Nanobody design against glycine cleavage system H protein 1

The target is glycine cleavage system H protein 1 from Pseudomonas aeruginosa: MSKLRFTTDHEWLRQDDDGLLTVGITAYAQDALGDVVFVQLPELGEHAAGSEVAVLESVKAASNILMPLDGEVVAINDALPDAPELVNQDPLGEAWFFRFRPADAGAWEKLLDQAAYDRLLNANADA

The starting nanobody, numbered sequentially along the chain like the target, is: QVQLVESGGGLVQAGGSLRLSCAASGSVVSIALVGWYRQAPGKQRELVAAIRRNGIAFYADSVKGRFTISRDNAKNTVYLQMNSLKPGDTAVYYCNLRVRENGKFYSYWGQGTQVTVSS

Predicted starting complex, target first:
């Protein structure tokens, strides 16, 4: 089982065996967002880190998914727009958003590991 | 292309009711979501109610129990029944239709209809 890494924007990434990274949102993010009514997934192709590549919307809020690293989106989860509730039900599993090939394989090491992400969440809870 | 025509807005006293309609015309192929949004002066636009293709409806907390979204698929029309209206419901109400074509999502907006609730 591959370990997860995280962004400060509450995205998780999983390193797959084929050098691709799978992206979704964390359990913290889906809980904060509430019942998801709409998901728009990225277009295939090149995206710059920090660009807005997906949209989530709930009755409480709209949120953008940011591209975590420079890279090429090669697959999207076609089931997700038809069943947005999966984001709430299984955020780390069935509700993966897209897979991409990072432009720099070493960029993975710059992401937050689980311990660092847990510290981020604790700091948010204290604020 | 899809064109949305909203109707049913107007002036109403607090406690009253209005029914908004949003009729879609054009090549409506694959509807993913229909929603009603509102924007009061000086405020950001907010989602009020949404209904998915499968009929499941969602509501903002501020309108739960008072507003009901429904859809007539035969007429390509979505309704928002607004009961027990409050002055805080005063806003321009917009219909939004999200469709999926060739793997991409498109968003269409109506022109908006004014709802004014007098105290």
């Amino acid at each position: 089982m591959s370990k997860l890494r995280f962004t400060t924007d509450h995205e998780w990434l999983r390193q797959d065996d084929d050098g691709l990274l799978t992206v979704g949102i964390t359990a913290y993010a889906q809980d904060a967002l509430g019942d998801v009514v709409f998901v728009q997934l990225p277009e295939l192709g090149e995206h710059a880190a920090g660009s807005e590549v997906a949209v989530l919307e709930s009755v409480k809020a709209a949120s953008n998914i940011l591209m975590p690293l420079d890279g090429e989106v090669v697959a999207i989860n076609d089931a997700l727009p038809d069943a947005p509730e999966l984001v709430n039900q299984d955020p780390l599993g069935e509700a993966w958003f897209f897979r991409f090939r990072p432009a720099d394989a070493g960029a993975w090491e710059k992401l937050l590991d689980q311990a660092a992400y847990d510290r981020l969440l604790n700091a948010n809870a204290d604020a | 292309q899809v064109q949305l025509v909203e109707s049913g807005g107007g002036l109403v006293q607090a406690g009253g009711s209005l029914r908004l309609s949003c009729a879609a015309s054009g090549s409506v192929v694959s509807i993913a979501l229909v929603g009603w949004y509102r924007q009061a002066p000086g405020k950001q636009r907010e989602l009020v109610a949404a209904i998915r293709r499968n009929g499941i409806a969602f509501y903002a907390d501020s309108v739960k129990g008072r507003f009901t979204i429904s859809r007539d698929n035969a007429k390509n029309t979505v309704y928002l029944q607004m009961n027990s209206l409050k002055p805080g419901d005063t806003a321009v109400y917009y219909c939004n239709l999200r469709v999926r074509e060739n793997g991409k999502f498109y968003s269409y907006w109506g022109q908006g209809t004014q709802v004014t609730v007098s105290s």

All structures and binding changes here are a computer model's predictions, and none has been measured.

1. How does predicted affinity change with A32V, in the nanobody's CDR1? It rises sharply. The starting design has no reliably predicted placement on the target, whereas the variant rests V32 against the target's F38. Valine's extra methyl groups plausibly give the loop a hydrophobic foothold on that ring, though there are no trustworthy earlier contacts to compare. The variant becomes the parent sequence.

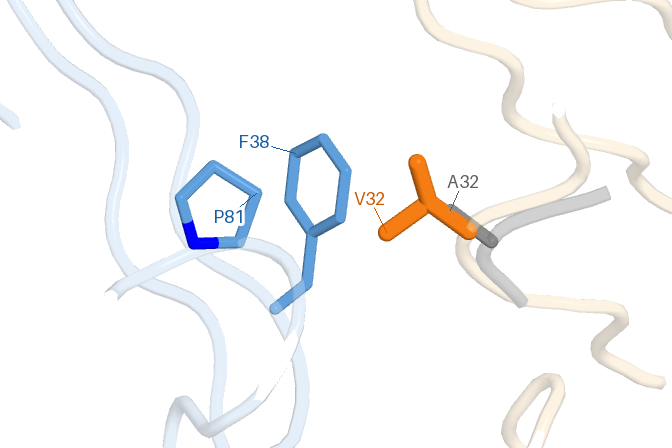
A32V beside target F38 and P81, with the old side chain in gray, the new one in orange and target residues in blue. Dashes in these pictures mark polar contacts in a single prediction; the description keeps to bonds found in a majority of the models.

2. What does F58Y, in CDR2, do to affinity for the target? It leaves the predicted affinity about where it was. Phenylalanine and tyrosine both lie against the target's V37, and the added hydroxyl finds no hydrogen-bonding partner on the target. The same ring appears to do the same job, and the parent sequence keeps F58.

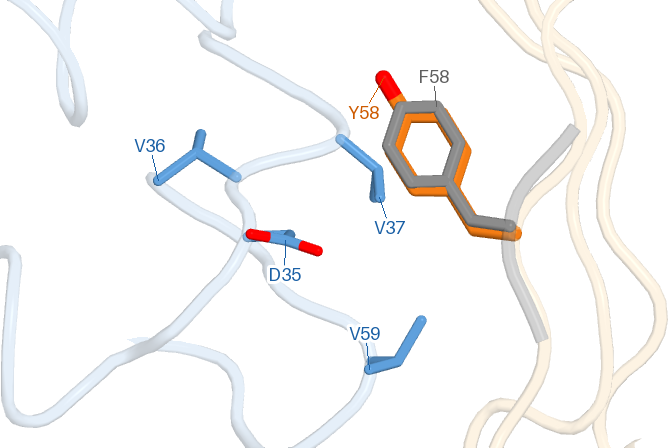
F58Y with target D35, V36, V37 and V59.

3. How would F58L change the interaction? It would strengthen it, according to the model. Leucine keeps the contact with target V37 and also meets D35. Nearby, the nanobody's A50 settles against V37, while its R52 gains a hydrogen bond to the backbone of target V36 and lies along E85. A smaller, branched side chain may let CDR2 sit more snugly than either aromatic ring allows. L58 joins the parent sequence.

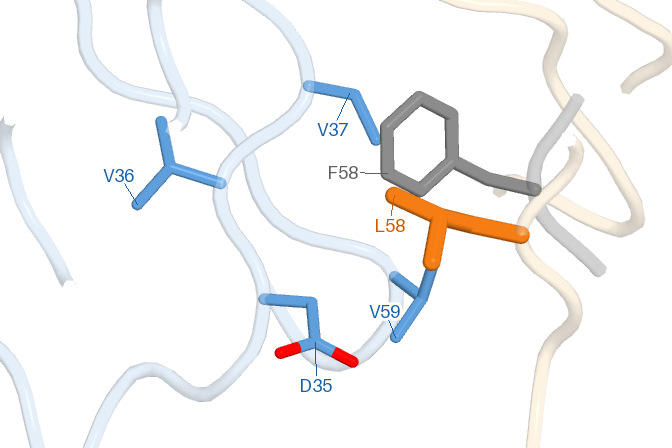
F58L with target D35, V36, V37 and V59.

4. Is R100K, in CDR3, likely to strengthen binding? No, it is predicted to weaken it. Arginine forms a salt bridge with the target's D78 and leans on P81, while lysine only grazes D78. The bridge from nanobody K104 to target E43 also disappears. Positive charge alone is evidently insufficient here, perhaps because arginine's reach and broad guanidinium group matter too. R100 stays.

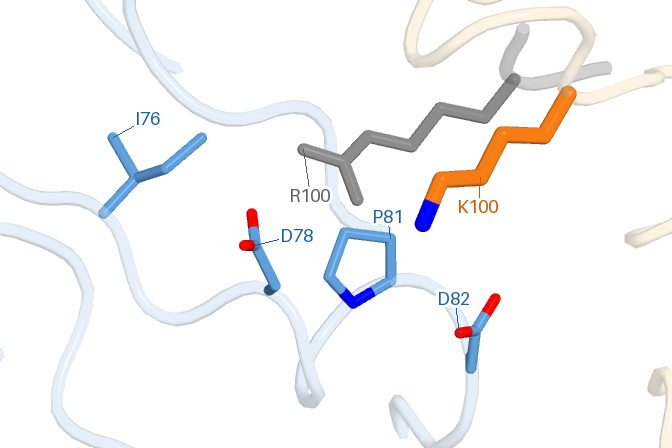
R100K with target I76, D78, P81 and D82.

5. Is R53Y, in CDR2, favourable or unfavourable for binding? Unfavourable, in the prediction. Arginine both lies against the target's D82 and pairs with its charge, whereas tyrosine preserves only the touch. A new contact between nanobody L58 and target V59 does not make up the difference. The lost salt bridge is the likely cost, and R53 is retained.

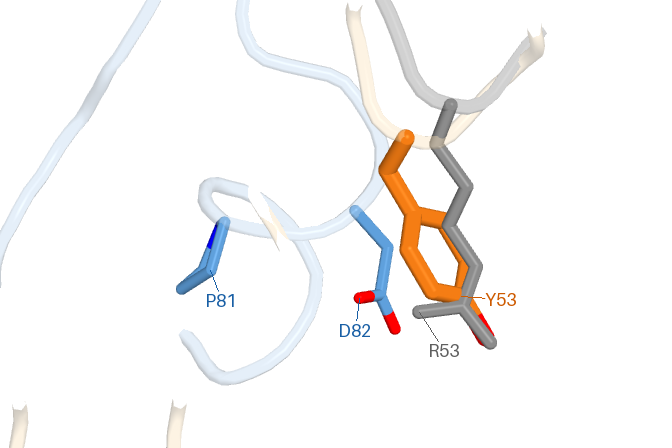
R53Y with target P81 and D82.

6. What happens to predicted affinity with F105I, in CDR3? It holds roughly steady. Phenylalanine spans the target's F38, Q40 and P81, but isoleucine reaches only F38, and the nanobody's V32 and L33 lose touch with that ring. Meanwhile, its R52 meets target V37, and its R100 gains a hydrogen bond to the D78 backbone and a salt bridge with D82. These gains may offset the lost packing. The parent sequence is unchanged.

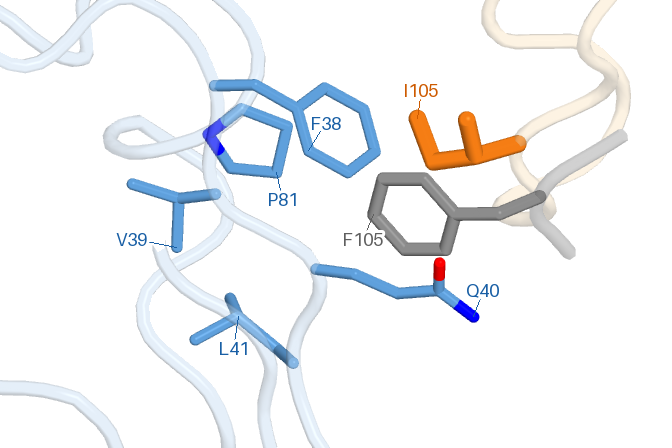
F105I with target F38, V39, Q40, L41 and P81.

7. What does R52K/R100L, spanning CDR2 and CDR3, do to affinity? It greatly reduces the predicted affinity. K52 keeps the salt bridge with target E85 and touches V37, but gives up arginine's hydrogen bond to the V36 backbone and its packing against P84 and E85. L100 still meets target P81 but cannot pair with D78. The nanobody's L33, A50 and K104 also lose their contacts with F38, V37 and E43, respectively. Either substitution could account for much of the fall, and neither is kept.

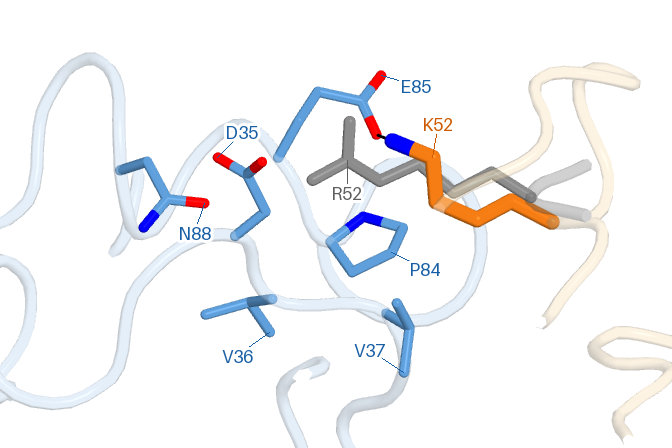
R52K with target D35, V36, V37, P84, E85 and N88.

8. How would R98K/R100Y, both in CDR3, change the interaction? The model suggests it would hardly change it. K98 stays against target F38 but loses arginine's salt bridge with E57. Y100 keeps the contact with target P81 and replaces the D78 salt bridge with a hydrogen bond. Elsewhere, nanobody F105 picks up target V39 and L41, while nanobody L33 slips off F38. The contacts do not fully explain why giving up these bridges costs so little. The parent sequence stands.

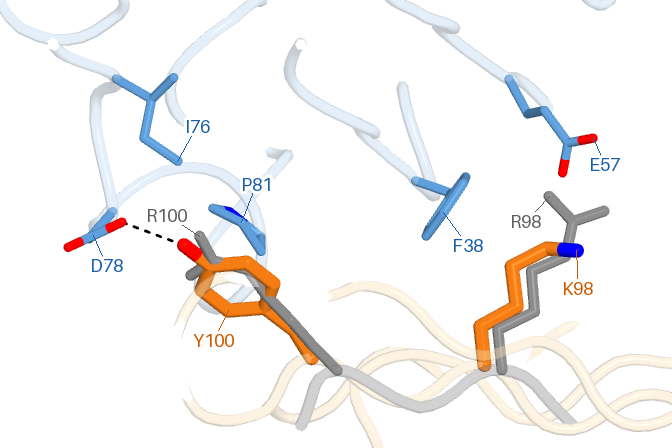
R98K/R100Y with target F38, E57, I76, D78 and P81.

9. Is L33F/F105Y, in CDR1 and CDR3, likely to strengthen binding? Yes, that is the prediction. F33 covers target V37 and F38 as leucine does, but with a broader surface. Y105 keeps the contacts with target F38 and Q40, lets go of P81, and forms a hydrogen bond to the backbone of L41, which phenylalanine's side chain cannot do. Fuller packing and the polar anchor are both plausible contributors, and this round cannot separate them. Both substitutions enter the parent sequence.

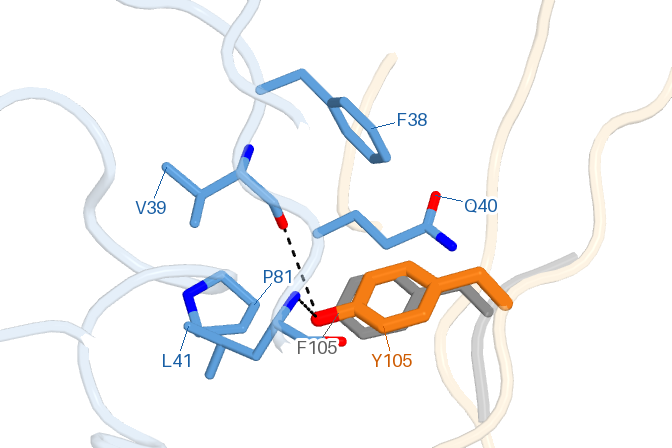
F105Y with target F38, V39, Q40, L41 and P81.

10. Is R53K favourable or unfavourable? Neither, as it looks neutral in the model. Lysine reproduces both the packing and the salt bridge that arginine makes with target D82. Taken with the tyrosine of round 5, this suggests that position 53 needs a positive charge and that either side chain can supply it. The parent sequence keeps R53.

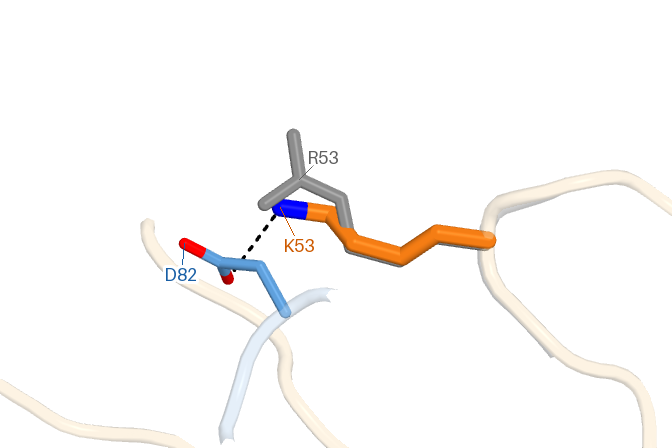
R53K with target D82.

11. How does predicted affinity respond to R100H? It falls. Histidine loses the salt bridge with target D78 and merely brushes P81, where arginine sits firmly. Being shorter and mostly uncharged at neutral pH, it seems unable to take over either role. The substitution is dropped.

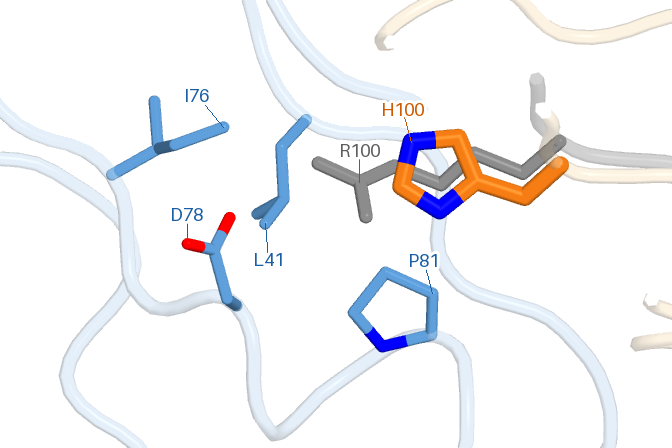
R100H with target L41, I76, D78 and P81.

12. What does R100Y do to affinity on its own? It reduces it, in the model. Tyrosine again keeps the contact with target P81 and trades the D78 salt bridge for a hydrogen bond, while nanobody Y105 gains a contact with target V39. The neutral bond may be a poorer substitute, yet the same exchange accompanies a level result in round 8. That variant also differs at positions 33, 98 and 105, so the effect appears to depend on context. R100 remains.

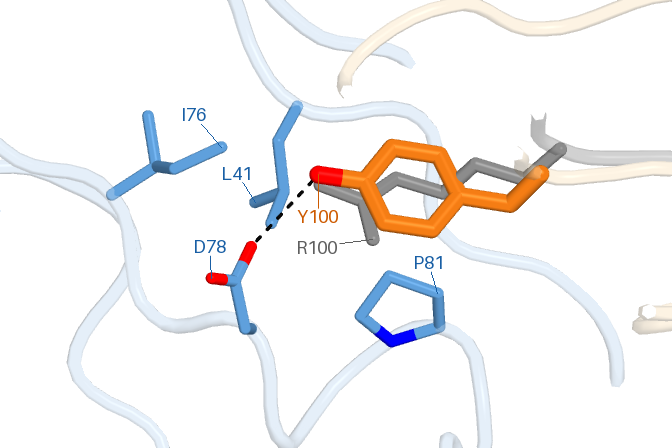
R100Y with target L41, I76, D78 and P81.

13. How would R52K/Y105F change the interaction? It is predicted to weaken it severely. K52 still pairs with target E85 and touches V37, but lacks the hydrogen bonds that arginine makes in this parent sequence to the V36 backbone and to N88. F105 regains target P81 while surrendering the bond to the L41 backbone, and the bridge from nanobody K104 to target E43 is lost. R52K is shared with round 7, which makes it a suspect, but it is not tested alone. Neither substitution is adopted.

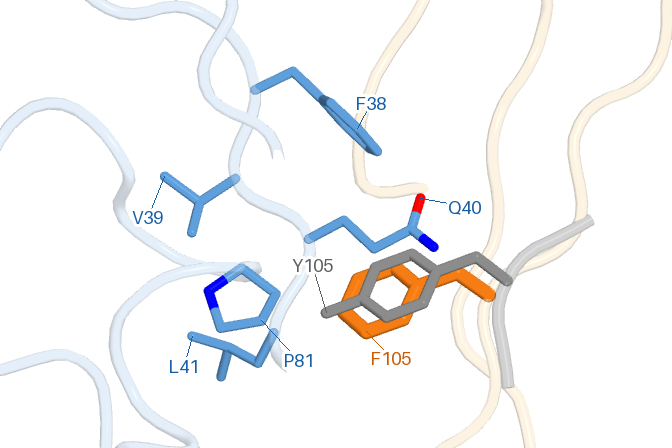
Y105F with target F38, V39, Q40, L41 and P81.

14. Is R52I/N54L, both in CDR2, likely to strengthen binding? No, the model expects far weaker binding. I52 lies against target V37 and P84 but has no way to make arginine's polar links with V36, E85 and N88. L54 loses asparagine's hydrogen bond to E85 and finds no lasting contact. Although the nanobody's framework residue L47 now reaches V37, hydrophobic packing seems a poor replacement for the polar network around E85. The pair is discarded.

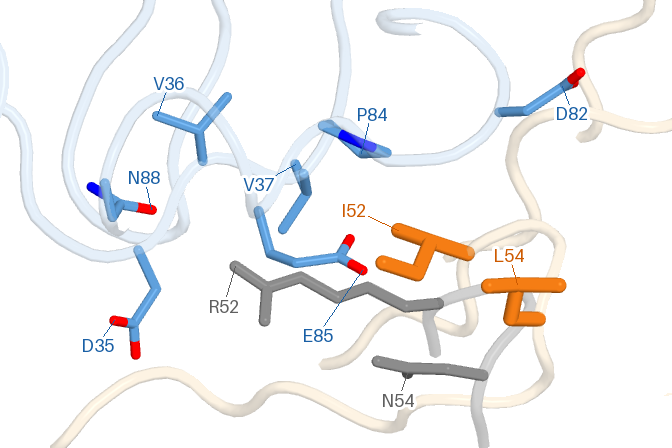
R52I/N54L with target D35, V36, V37, D82, P84, E85 and N88.

15. Is F33K favourable or unfavourable for binding? It is computed to be unfavourable. Lysine preserves the contacts with target V37 and F38 and adds a salt bridge with E57, while nanobody R52 gains a contact with target P84. The contacts alone therefore do not explain the decline. A thin, flexible chain may cover this hydrophobic patch less well than a ring, and partly burying a charge can cost more than a bridge repays. F33 stays.

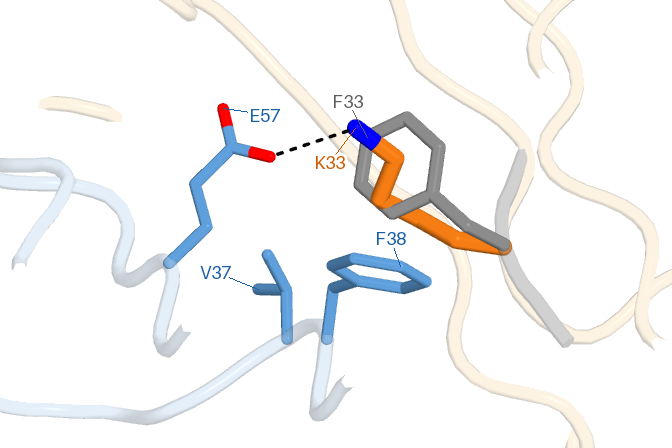
F33K with target V37, F38 and E57.

16. What change in predicted affinity follows from Y105D? It falls steeply. Tyrosine rests on target F38 and Q40 and bonds to the L41 backbone, whereas aspartate only skims those residues. Since phenylalanine and isoleucine are both tolerated here in an earlier background, the likely trouble is the loss of hydrophobic bulk, together with a negative charge facing an acidic target. Y105 is retained.

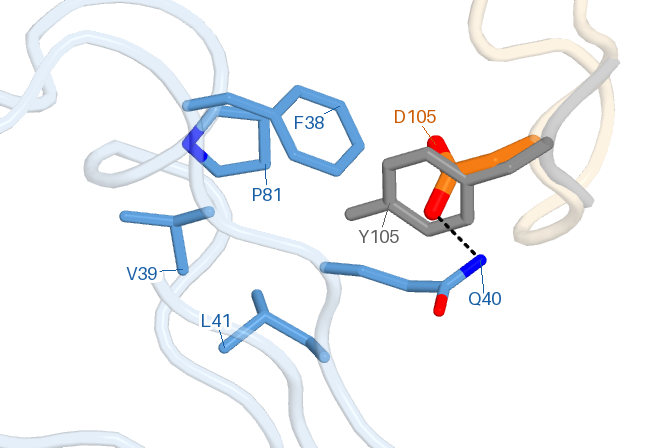
Y105D with target F38, V39, Q40, L41 and P81.

The best design is the parent sequence from round 9, carrying A32V/L33F/F58L/F105Y. It has a confidently modelled interface and is predicted to bind far better than the start: QVQLVESGGGLVQAGGSLRLSCAASGSVVSIVFVGWYRQAPGKQRELVAAIRRNGIALYADSVKGRFTISRDNAKNTVYLQMNSLKPGDTAVYYCNLRVRENGKYYSYWGQGTQVTVSS

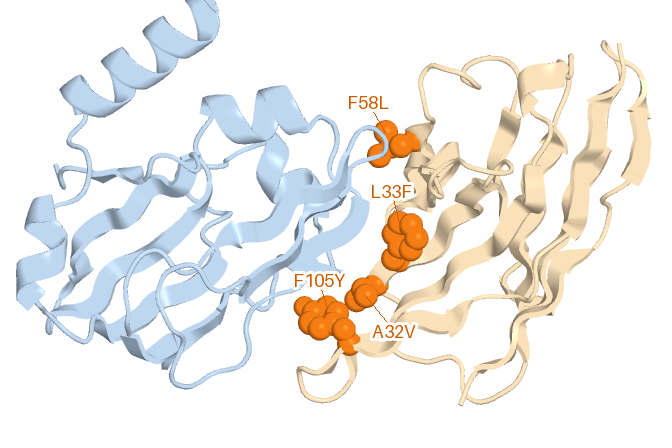
The final complex, with the target in pale blue, the nanobody in pale orange and the side chains that differ from the start as orange spheres.

What, then, does this target want from a binder? The predictions favour hydrophobic cover for its V37 and F38, supplied by valine at nanobody position 32, phenylalanine at 33 and leucine rather than an aromatic ring at 58. Position 105 suits a bulky side chain against F38, with tyrosine also reaching the L41 backbone, although the gains at 33 and 105 are seen only together.

Around that patch, the predictions favour positive and hydrogen-bonding side chains facing the target's acidic residues. Position 53 accepts arginine or lysine opposite D82, while position 100 does best with arginine opposite D78. R52 and N54 are worth preserving around E85, as every variant replacing R52 fares far worse, though always with another substitution present. The nanobody's R98 and framework Y37 engage target E57, and its K104 pairs with E43, but their individual worth is untested. The changes to avoid, on these predictions, are lysine at 33, aspartate at 105, loss of the charge at 53 and hydrophobic replacements for the polar network in CDR2.